# Varying a minibinder against ribosomal protein uS15

The starting design was a helical minibinder of 91 residues, modelled against a largely helical surface of small ribosomal subunit protein uS15. All structures and binding outcomes described here were computed, and none came from an experiment.

Target sequence: MALTAEQKKEILGQYGLHDTDTGSPEAQVALLTKRIQDLTEHLKVHKHDHHSRRGLLLLVGRRRRLLKYVAQVDVARYRSLIERLGLRR

Starting binder: GLSPDQRQYMRLEYWVLYFEENPEAHDEAESLYRQLFAVEAALERGEDVEANRARRREILARLEAIEDRASRVIAAIVAAASGGPPPPLNQ

Predicted starting complex, target first:
Amino acid sequence: MALTAEQKKEILGQYGLHDTDTGSPEAQVALLTKRIQDLTEHLKVHKHDHHSRRGLLLLVGRRRRLLKYVAQVDVARYRSLIERLGLRR
Amino acid sequence: GLSPDQRQYMRLEYWVLYFEENPEAHDEAESLYRQLFAVEAALERGEDVEANRARRREILARLEAIEDRASRVIAAIVAAASGGPPPPLNQ
Repeated sequence: MALTAEQKKEILGQYGLHDTDTGSPEAQVALLTKRIQDLTEHLKVHKHDHHSRRGLLLLVGRRRRLLKYVAQVDVARYRSLIERLGLRR
Repeated sequence: GLSPDQRQYMRLEYWVLYFEENPEAHDEAESLYRQLFAVEAALERGEDVEANRARRREILARLEAIEDRASRVIAAIVAAASGGPPPPLNQ
């Protein structure tokens, strides 16, 4: 499930480090979280969509690795990001 | 009780949690999906067709094994979370 350009801009504005931030871990985790949410909702209706199930696993893995990276370099940023996105661990 | 469709619907949110809580299983599944994409692309190009068909079969079998394990864990979590009696042991 792809994000629209408007959705990406809105999420990047909220979670990015600055207006043009498309590369920070925070921005990337936020985009992945929205895509995971949308894909999970899609699969609740379209449970037989194996391509989307594979896509969901790939997105989850990307998010986990970025979160692990943030946790390794700056625990305070990691905890803030988890809290802001509602990803309590 | 829940229909089969409802149980599968409930499991998707737990699937996300399962793979987040089990990074070794997730890393294996993701690696297998990456390999599957590469094999399917090679098959579309007609490259090493018999070898790549065999690789695809092996990758899919390994993915199915991971999914079966995840499903058993998820089913136990869902049963416990619903507050119902534990399912009978299936030995």

The binder's second helix laid Leu12 against target Leu43 and Lys44, Trp15 against Arg53, Val16 against Leu56 and Val60, and Phe19 against Leu57. From its third helix, His26, Tyr33 and Phe37 covered the target's stretch from Arg54 to Gly61. Binder Asp5, Glu20 and Glu30 formed salt bridges with target Lys47, Arg63 and Arg65, respectively.

Each mutant was made from the best design so far, called the incumbent, and compared with it.

## D27Y

Benchmarked against the starting design, the D27Y mutant ranked about equally for predicted binding. Binder Asp27, in the third helix, had only grazed target Arg64, and the tyrosine found no lasting partner. Neither side chain seemed to contribute much, and Asp27 stayed.

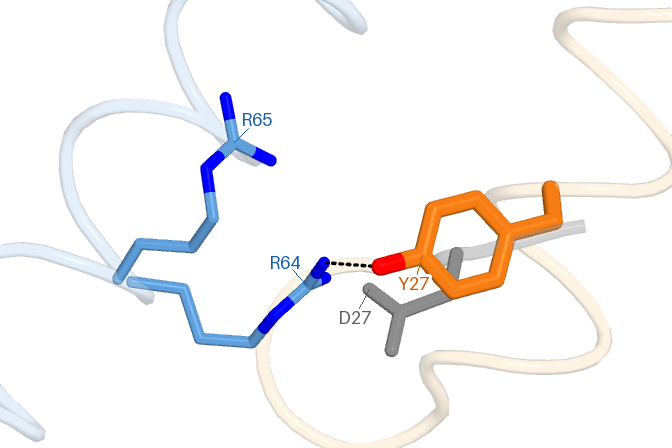
D27Y near target Arg64 and Arg65, with the old side chain in gray, the new one in orange and target residues in blue. These views use one predicted model apiece and draw its polar contacts as dashes; some don't hold up in repeat predictions, and the text doesn't count them.

## W15F

W15F left the predicted affinity roughly unchanged. The binder's tryptophan had rested against target Arg53, whereas the smaller phenylalanine lay against target Leu56 and Leu57. One packing arrangement apparently made up for the other, and the replacement was not kept.

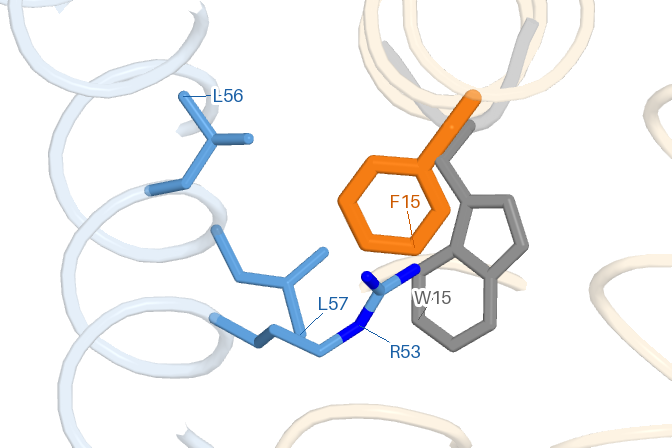
W15F with target Arg53, Leu56 and Leu57.

## E30D

With E30D built in, the binder was modelled as a tighter partner. Its third-helix Glu30 had touched target Leu58 and paired with target Arg65. Aspartate, one methylene shorter, paired with target Arg54 instead. Binder Arg34 also settled against that arginine despite their like charges. The shorter acid may have held its charge in a better place, and this mutant became the incumbent.

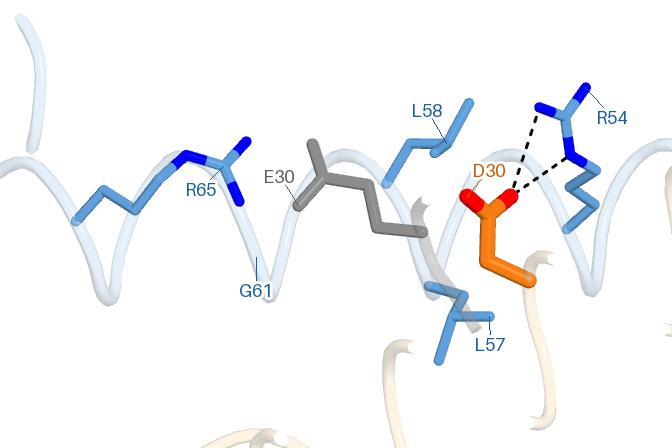
E30D with target Arg54, Leu57, Leu58, Gly61 and Arg65.

## E13P

For binding the target, E13P was predicted to be far inferior to the incumbent. Binder Glu13 had made no stable contact. The proline touched target Thr40, but the binder shifted: its Tyr9 and Leu12 left target Lys44, its Val16 left target Ile36, and its Trp15 met target Arg53. Proline lacks the backbone amide hydrogen that a helix relies on, so it probably distorted the second helix. Glu13 was retained.

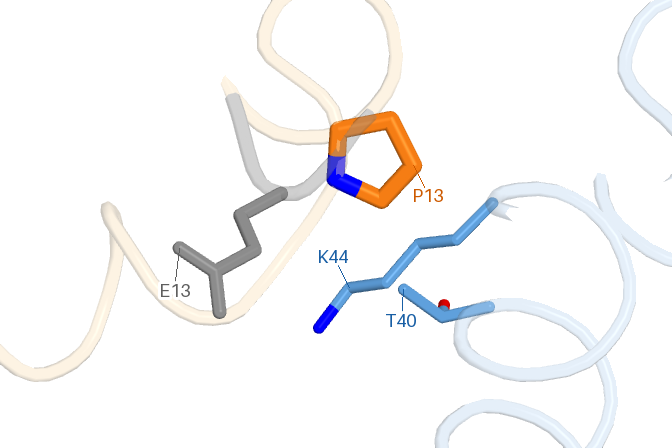
E13P with target Thr40 and Lys44.

## F37S

F37S was a computed loss for binding. In the incumbent, binder Phe37 lay against target His50, His51 and Arg54. Serine offered a hydrogen bond to that arginine, but binder Asp30 lost its salt bridge, and binder Tyr33 and Val16 parted from target His50 and Ile36, respectively. The hydrogen bond seemed a poor exchange for the ring's packing, and Phe37 stayed.

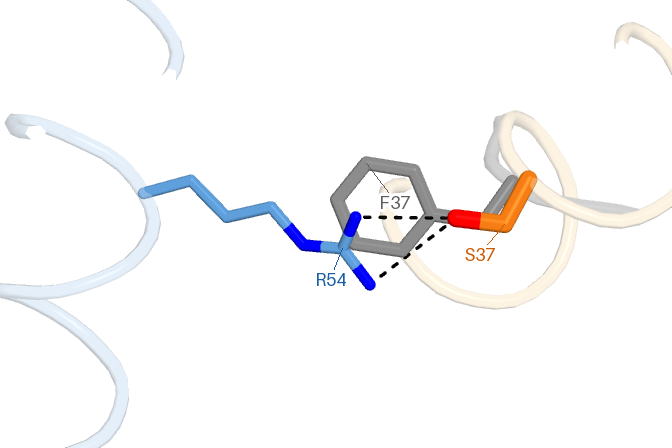
F37S beside target Arg54, with the old binder laid onto the new pose.

## H26V

Compared with the incumbent, the H26V mutant ranked higher for predicted binding. Binder His26, in the third helix, had touched target Leu57 and Gly61 and hydrogen-bonded to the leucine's backbone. Valine kept only the packing against that leucine, while binder Glu20 gained a backbone hydrogen bond with target Arg64. A compact nonpolar group may have suited the leucine and let neighbouring residues settle. H26V was carried forward with E30D.

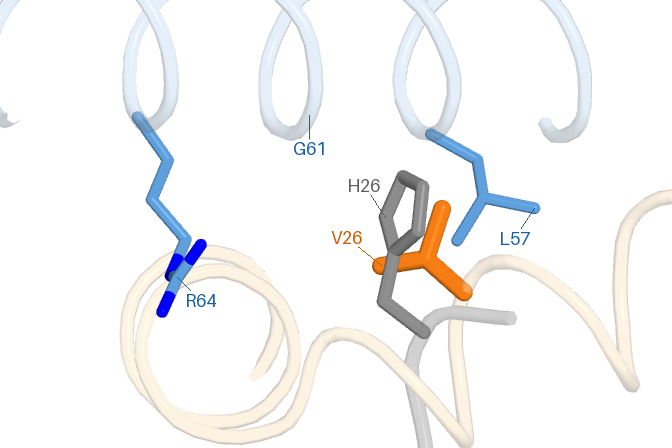
H26V with target Leu57, Gly61 and Arg64.

## Y33R

Y33R lowered the modelled affinity. The binder's third-helix Tyr33 had spread across target His50, Arg53, Arg54 and Leu57. In a shifted pose, the arginine lay against target Leu58, near the likewise positive target Arg62. Binder Trp15 gained contacts with target Arg53, but binder Val26 slid from target Leu57 to Gly61 and binder Asp30 lost its salt bridge. Lost aromatic packing and charge repulsion plausibly both contributed, and the mutant was dropped.

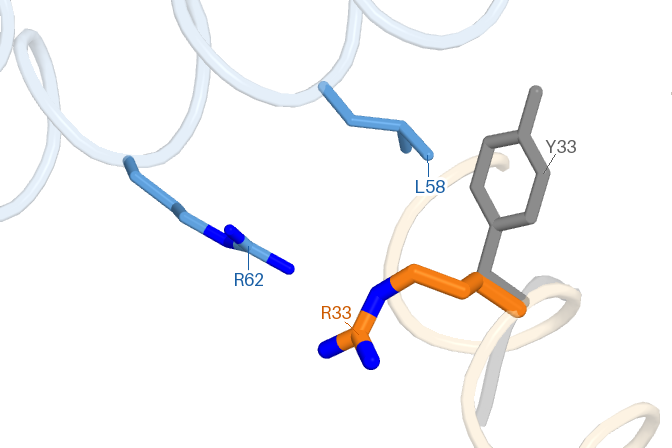
Y33R with target Leu58 and Arg62, the old binder superimposed on the new pose.

## F37E

Carrying F37E, the binder was expected to be a looser partner. The glutamate merely brushed target His51, where phenylalanine had covered target His50, His51 and Arg54. Even on this basic surface, a negative charge apparently could not stand in for the ring. The incumbent was unchanged.

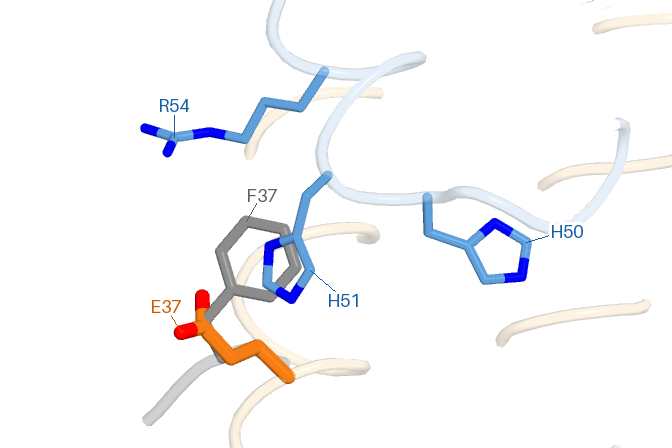
F37E with target His50, His51 and Arg54.

## E20K

In predicted binding, E20K left the design far behind the incumbent. The binder's second-helix Glu20 had combined packing against target Val60, a salt bridge to target Arg63 and a backbone hydrogen bond with target Arg64. The mutant could not be placed reliably, so its contacts were unknown. Losing the acid beside these arginines was a likely cause, and Glu20 stayed.

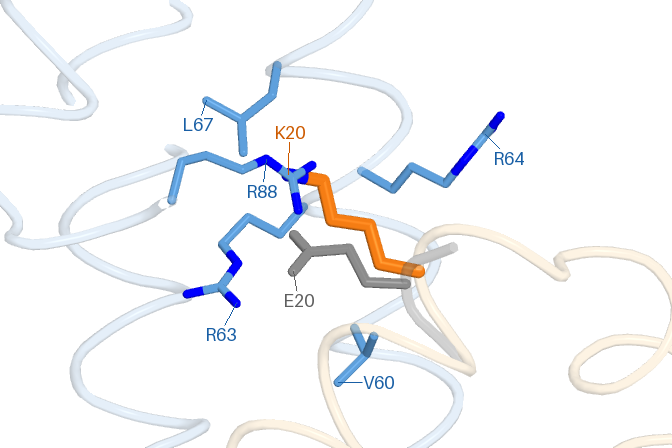
E20K laid onto the earlier design's pose, with target Val60, Arg63, Arg64, Leu67 and Arg88.

## L60V

L60V counted as a predicted loss for binding. Binder Leu60 had reached from the fourth helix to target His50. Valine made no persistent contact, and binder Ala29 also lost touch with target Leu57. The shorter side chain probably could not span the gap, and the leucine was kept.

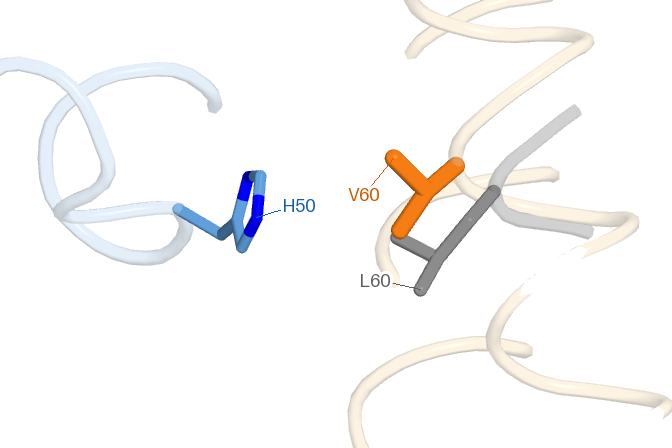
L60V beside target His50.

## W15F with E30D+H26V in place

Set against the current incumbent, W15F again ranked about level for computed binding. This time the binder's tryptophan already lay against target Leu56 and Leu57, and phenylalanine did the same. Either aromatic seemed adequate, and Trp15 remained.

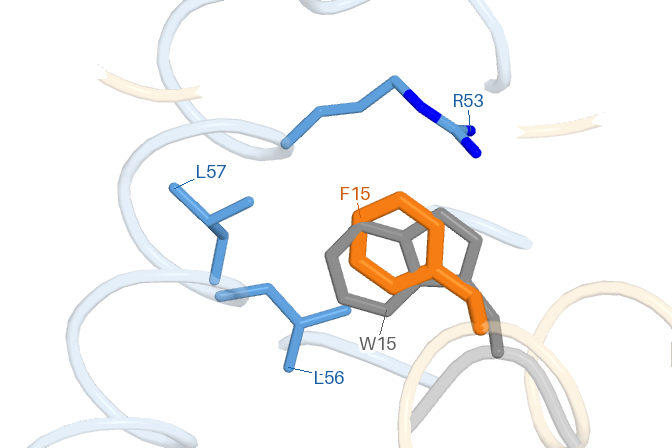
W15F beside target Arg53, Leu56 and Leu57.

## F37W

F37W sharply reduced the predicted affinity. Although aromatic, tryptophan held none of the phenylalanine's contacts with target His50, His51 and Arg54. This suggested that the site depended on ring size and shape as well as aromatic character. The replacement was discarded.

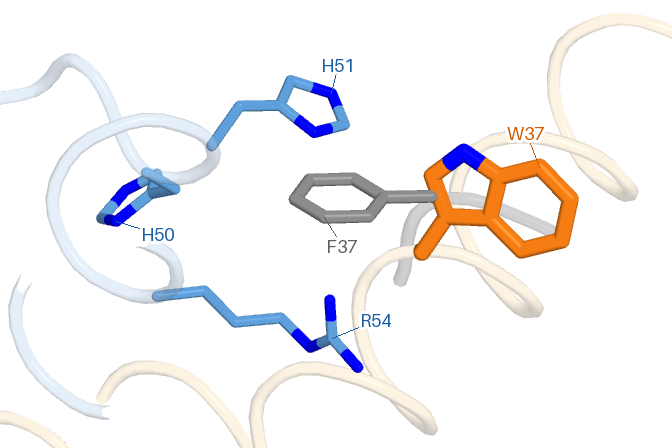
F37W with target His50, His51 and Arg54.

## R34Y

With R34Y, the binder became a far looser partner in the model. Its third-helix Arg34 had sat near target Arg54, a seemingly unfavorable meeting of positive charges, and tyrosine made no lasting contact with the target. The contacts did not explain so large a drop. Arg34 was retained.

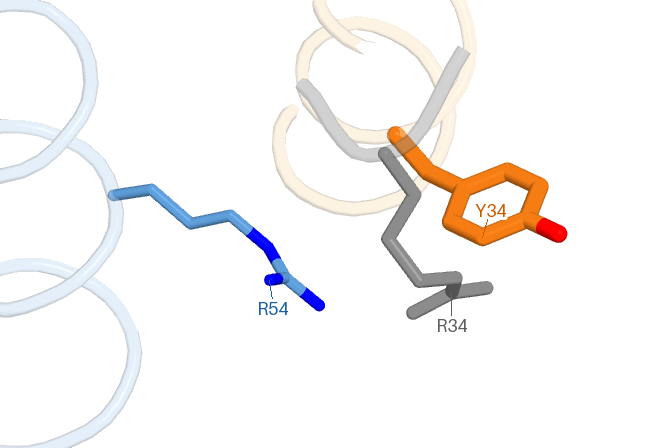
R34Y beside target Arg54.

## F37T

F37T made the binder much inferior to the incumbent in computed binding. Threonine gave up the packing against target His50, His51 and Arg54 and gained nothing stable in return. It is small, and its branching near the backbone suits helices poorly, which may have added to the cost. Binder Phe37 stayed.

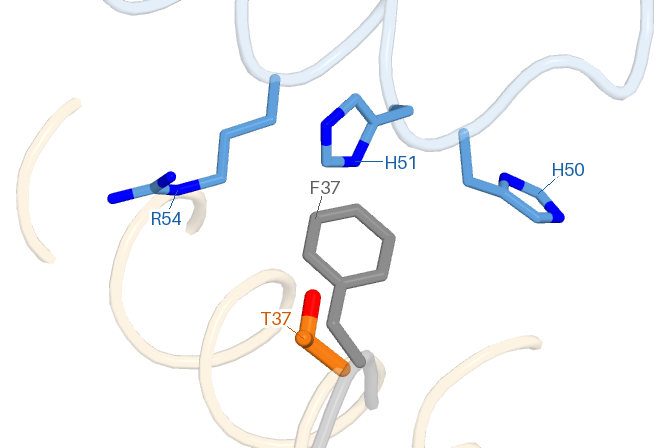
F37T with target His50, His51 and Arg54.

## D30E

D30E, which restored the binder's original residue, was a loss for predicted binding. Glutamate kept the salt bridge to target Arg54 and touched target Leu58. Meanwhile, binder Trp15 met target Arg53 and binder Val16 left target Val60. Since both acids could form the bridge, aspartate's advantage more likely lay in the geometry its shorter reach allowed. Asp30 was kept.

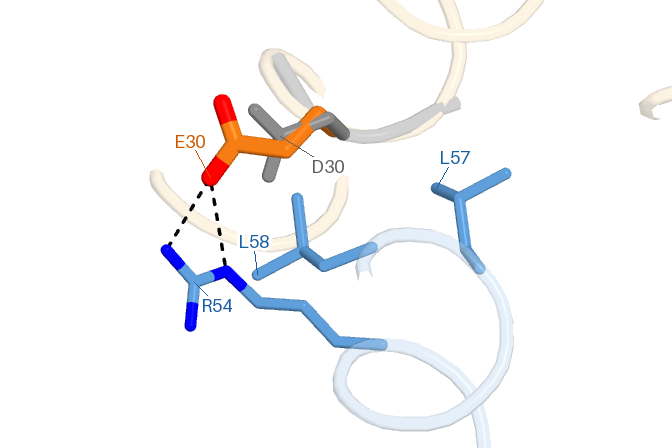
D30E with target Arg54, Leu57 and Leu58.

## E67M

Benchmarked against the incumbent, the E67M mutant ranked higher for modelled binding. Binder Glu67, in the fourth helix, had paired with target Arg53. Methionine lay against target Leu57 instead, and binder Glu64 took over the salt bridge. Binder Trp15 moved from target Leu56 and Leu57 to Arg53, and binder Ala29 left target Leu57. The benefit plausibly came from adding a flexible nonpolar side chain while a neighbour preserved the charge pairing. This mutant became the incumbent.

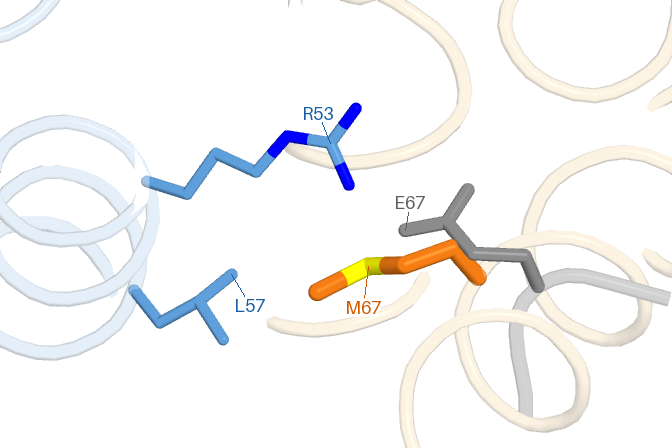
E67M with target Arg53 and Leu57.

## E20L

E20L greatly lowered the expected affinity. By now, binder Glu20 paired with target Arg63 and Arg88, and both touched target Arg64 and shared a backbone hydrogen bond with it. No trustworthy bound arrangement emerged for the mutant, which was set aside. Neutral leucine, like positive lysine, fared badly, suggesting that the negative charge itself mattered.

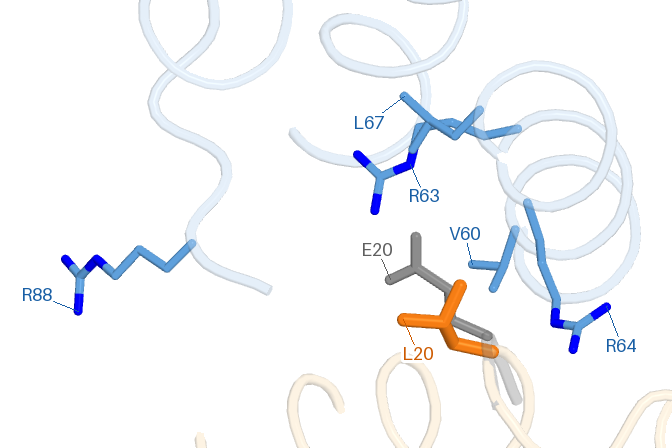
E20L laid onto the earlier design's pose, with target Val60, Arg63, Arg64, Leu67 and Arg88.

## The resulting design

The best design carried H26V+E30D+E67M. It ranked far above the start for predicted binding, and its interface was modelled with confidence.

Final binder: GLSPDQRQYMRLEYWVLYFEENPEAVDEADSLYRQLFAVEAALERGEDVEANRARRREILARLEAIMDRASRVIAAIVAAASGGPPPPLNQ

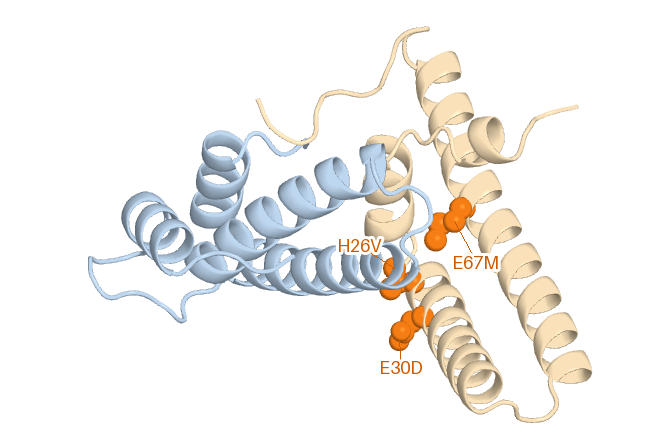
The whole final complex, with the target in pale blue, the binder in pale orange and the H26V+E30D+E67M side chains as orange spheres.

## What this target wants from a binder

The predictions favored nonpolar cover for the target's exposed hydrophobic residues. Binder Phe19, a compact Val26 and a flexible Met67 gathered around target Leu57, while binder Leu12 met target Leu43 and binder Val16 met target Leu56 and Val60. Around target His50, the binder's Tyr33, Phe37 and Leu60 each outranked every alternative tried. Binder position 15 accepted either tryptophan or phenylalanine.

They also favored well-placed acids facing the target's arginines: binder Glu20 for target Arg63 and Arg88, and the short binder Asp30 for target Arg54. Binder Glu21 and Glu64 paired with target Arg88 and Arg53, respectively, though neither was varied.

On the binder, the predictions argued against removing the acid at position 20, putting proline at helical position 13, placing arginine at 33, shortening Leu60, or exchanging Phe37 for a small polar residue, an acid or a larger ring. They also preferred Arg34 to tyrosine, so an apparent charge conflict was not enough to mark a residue as dispensable.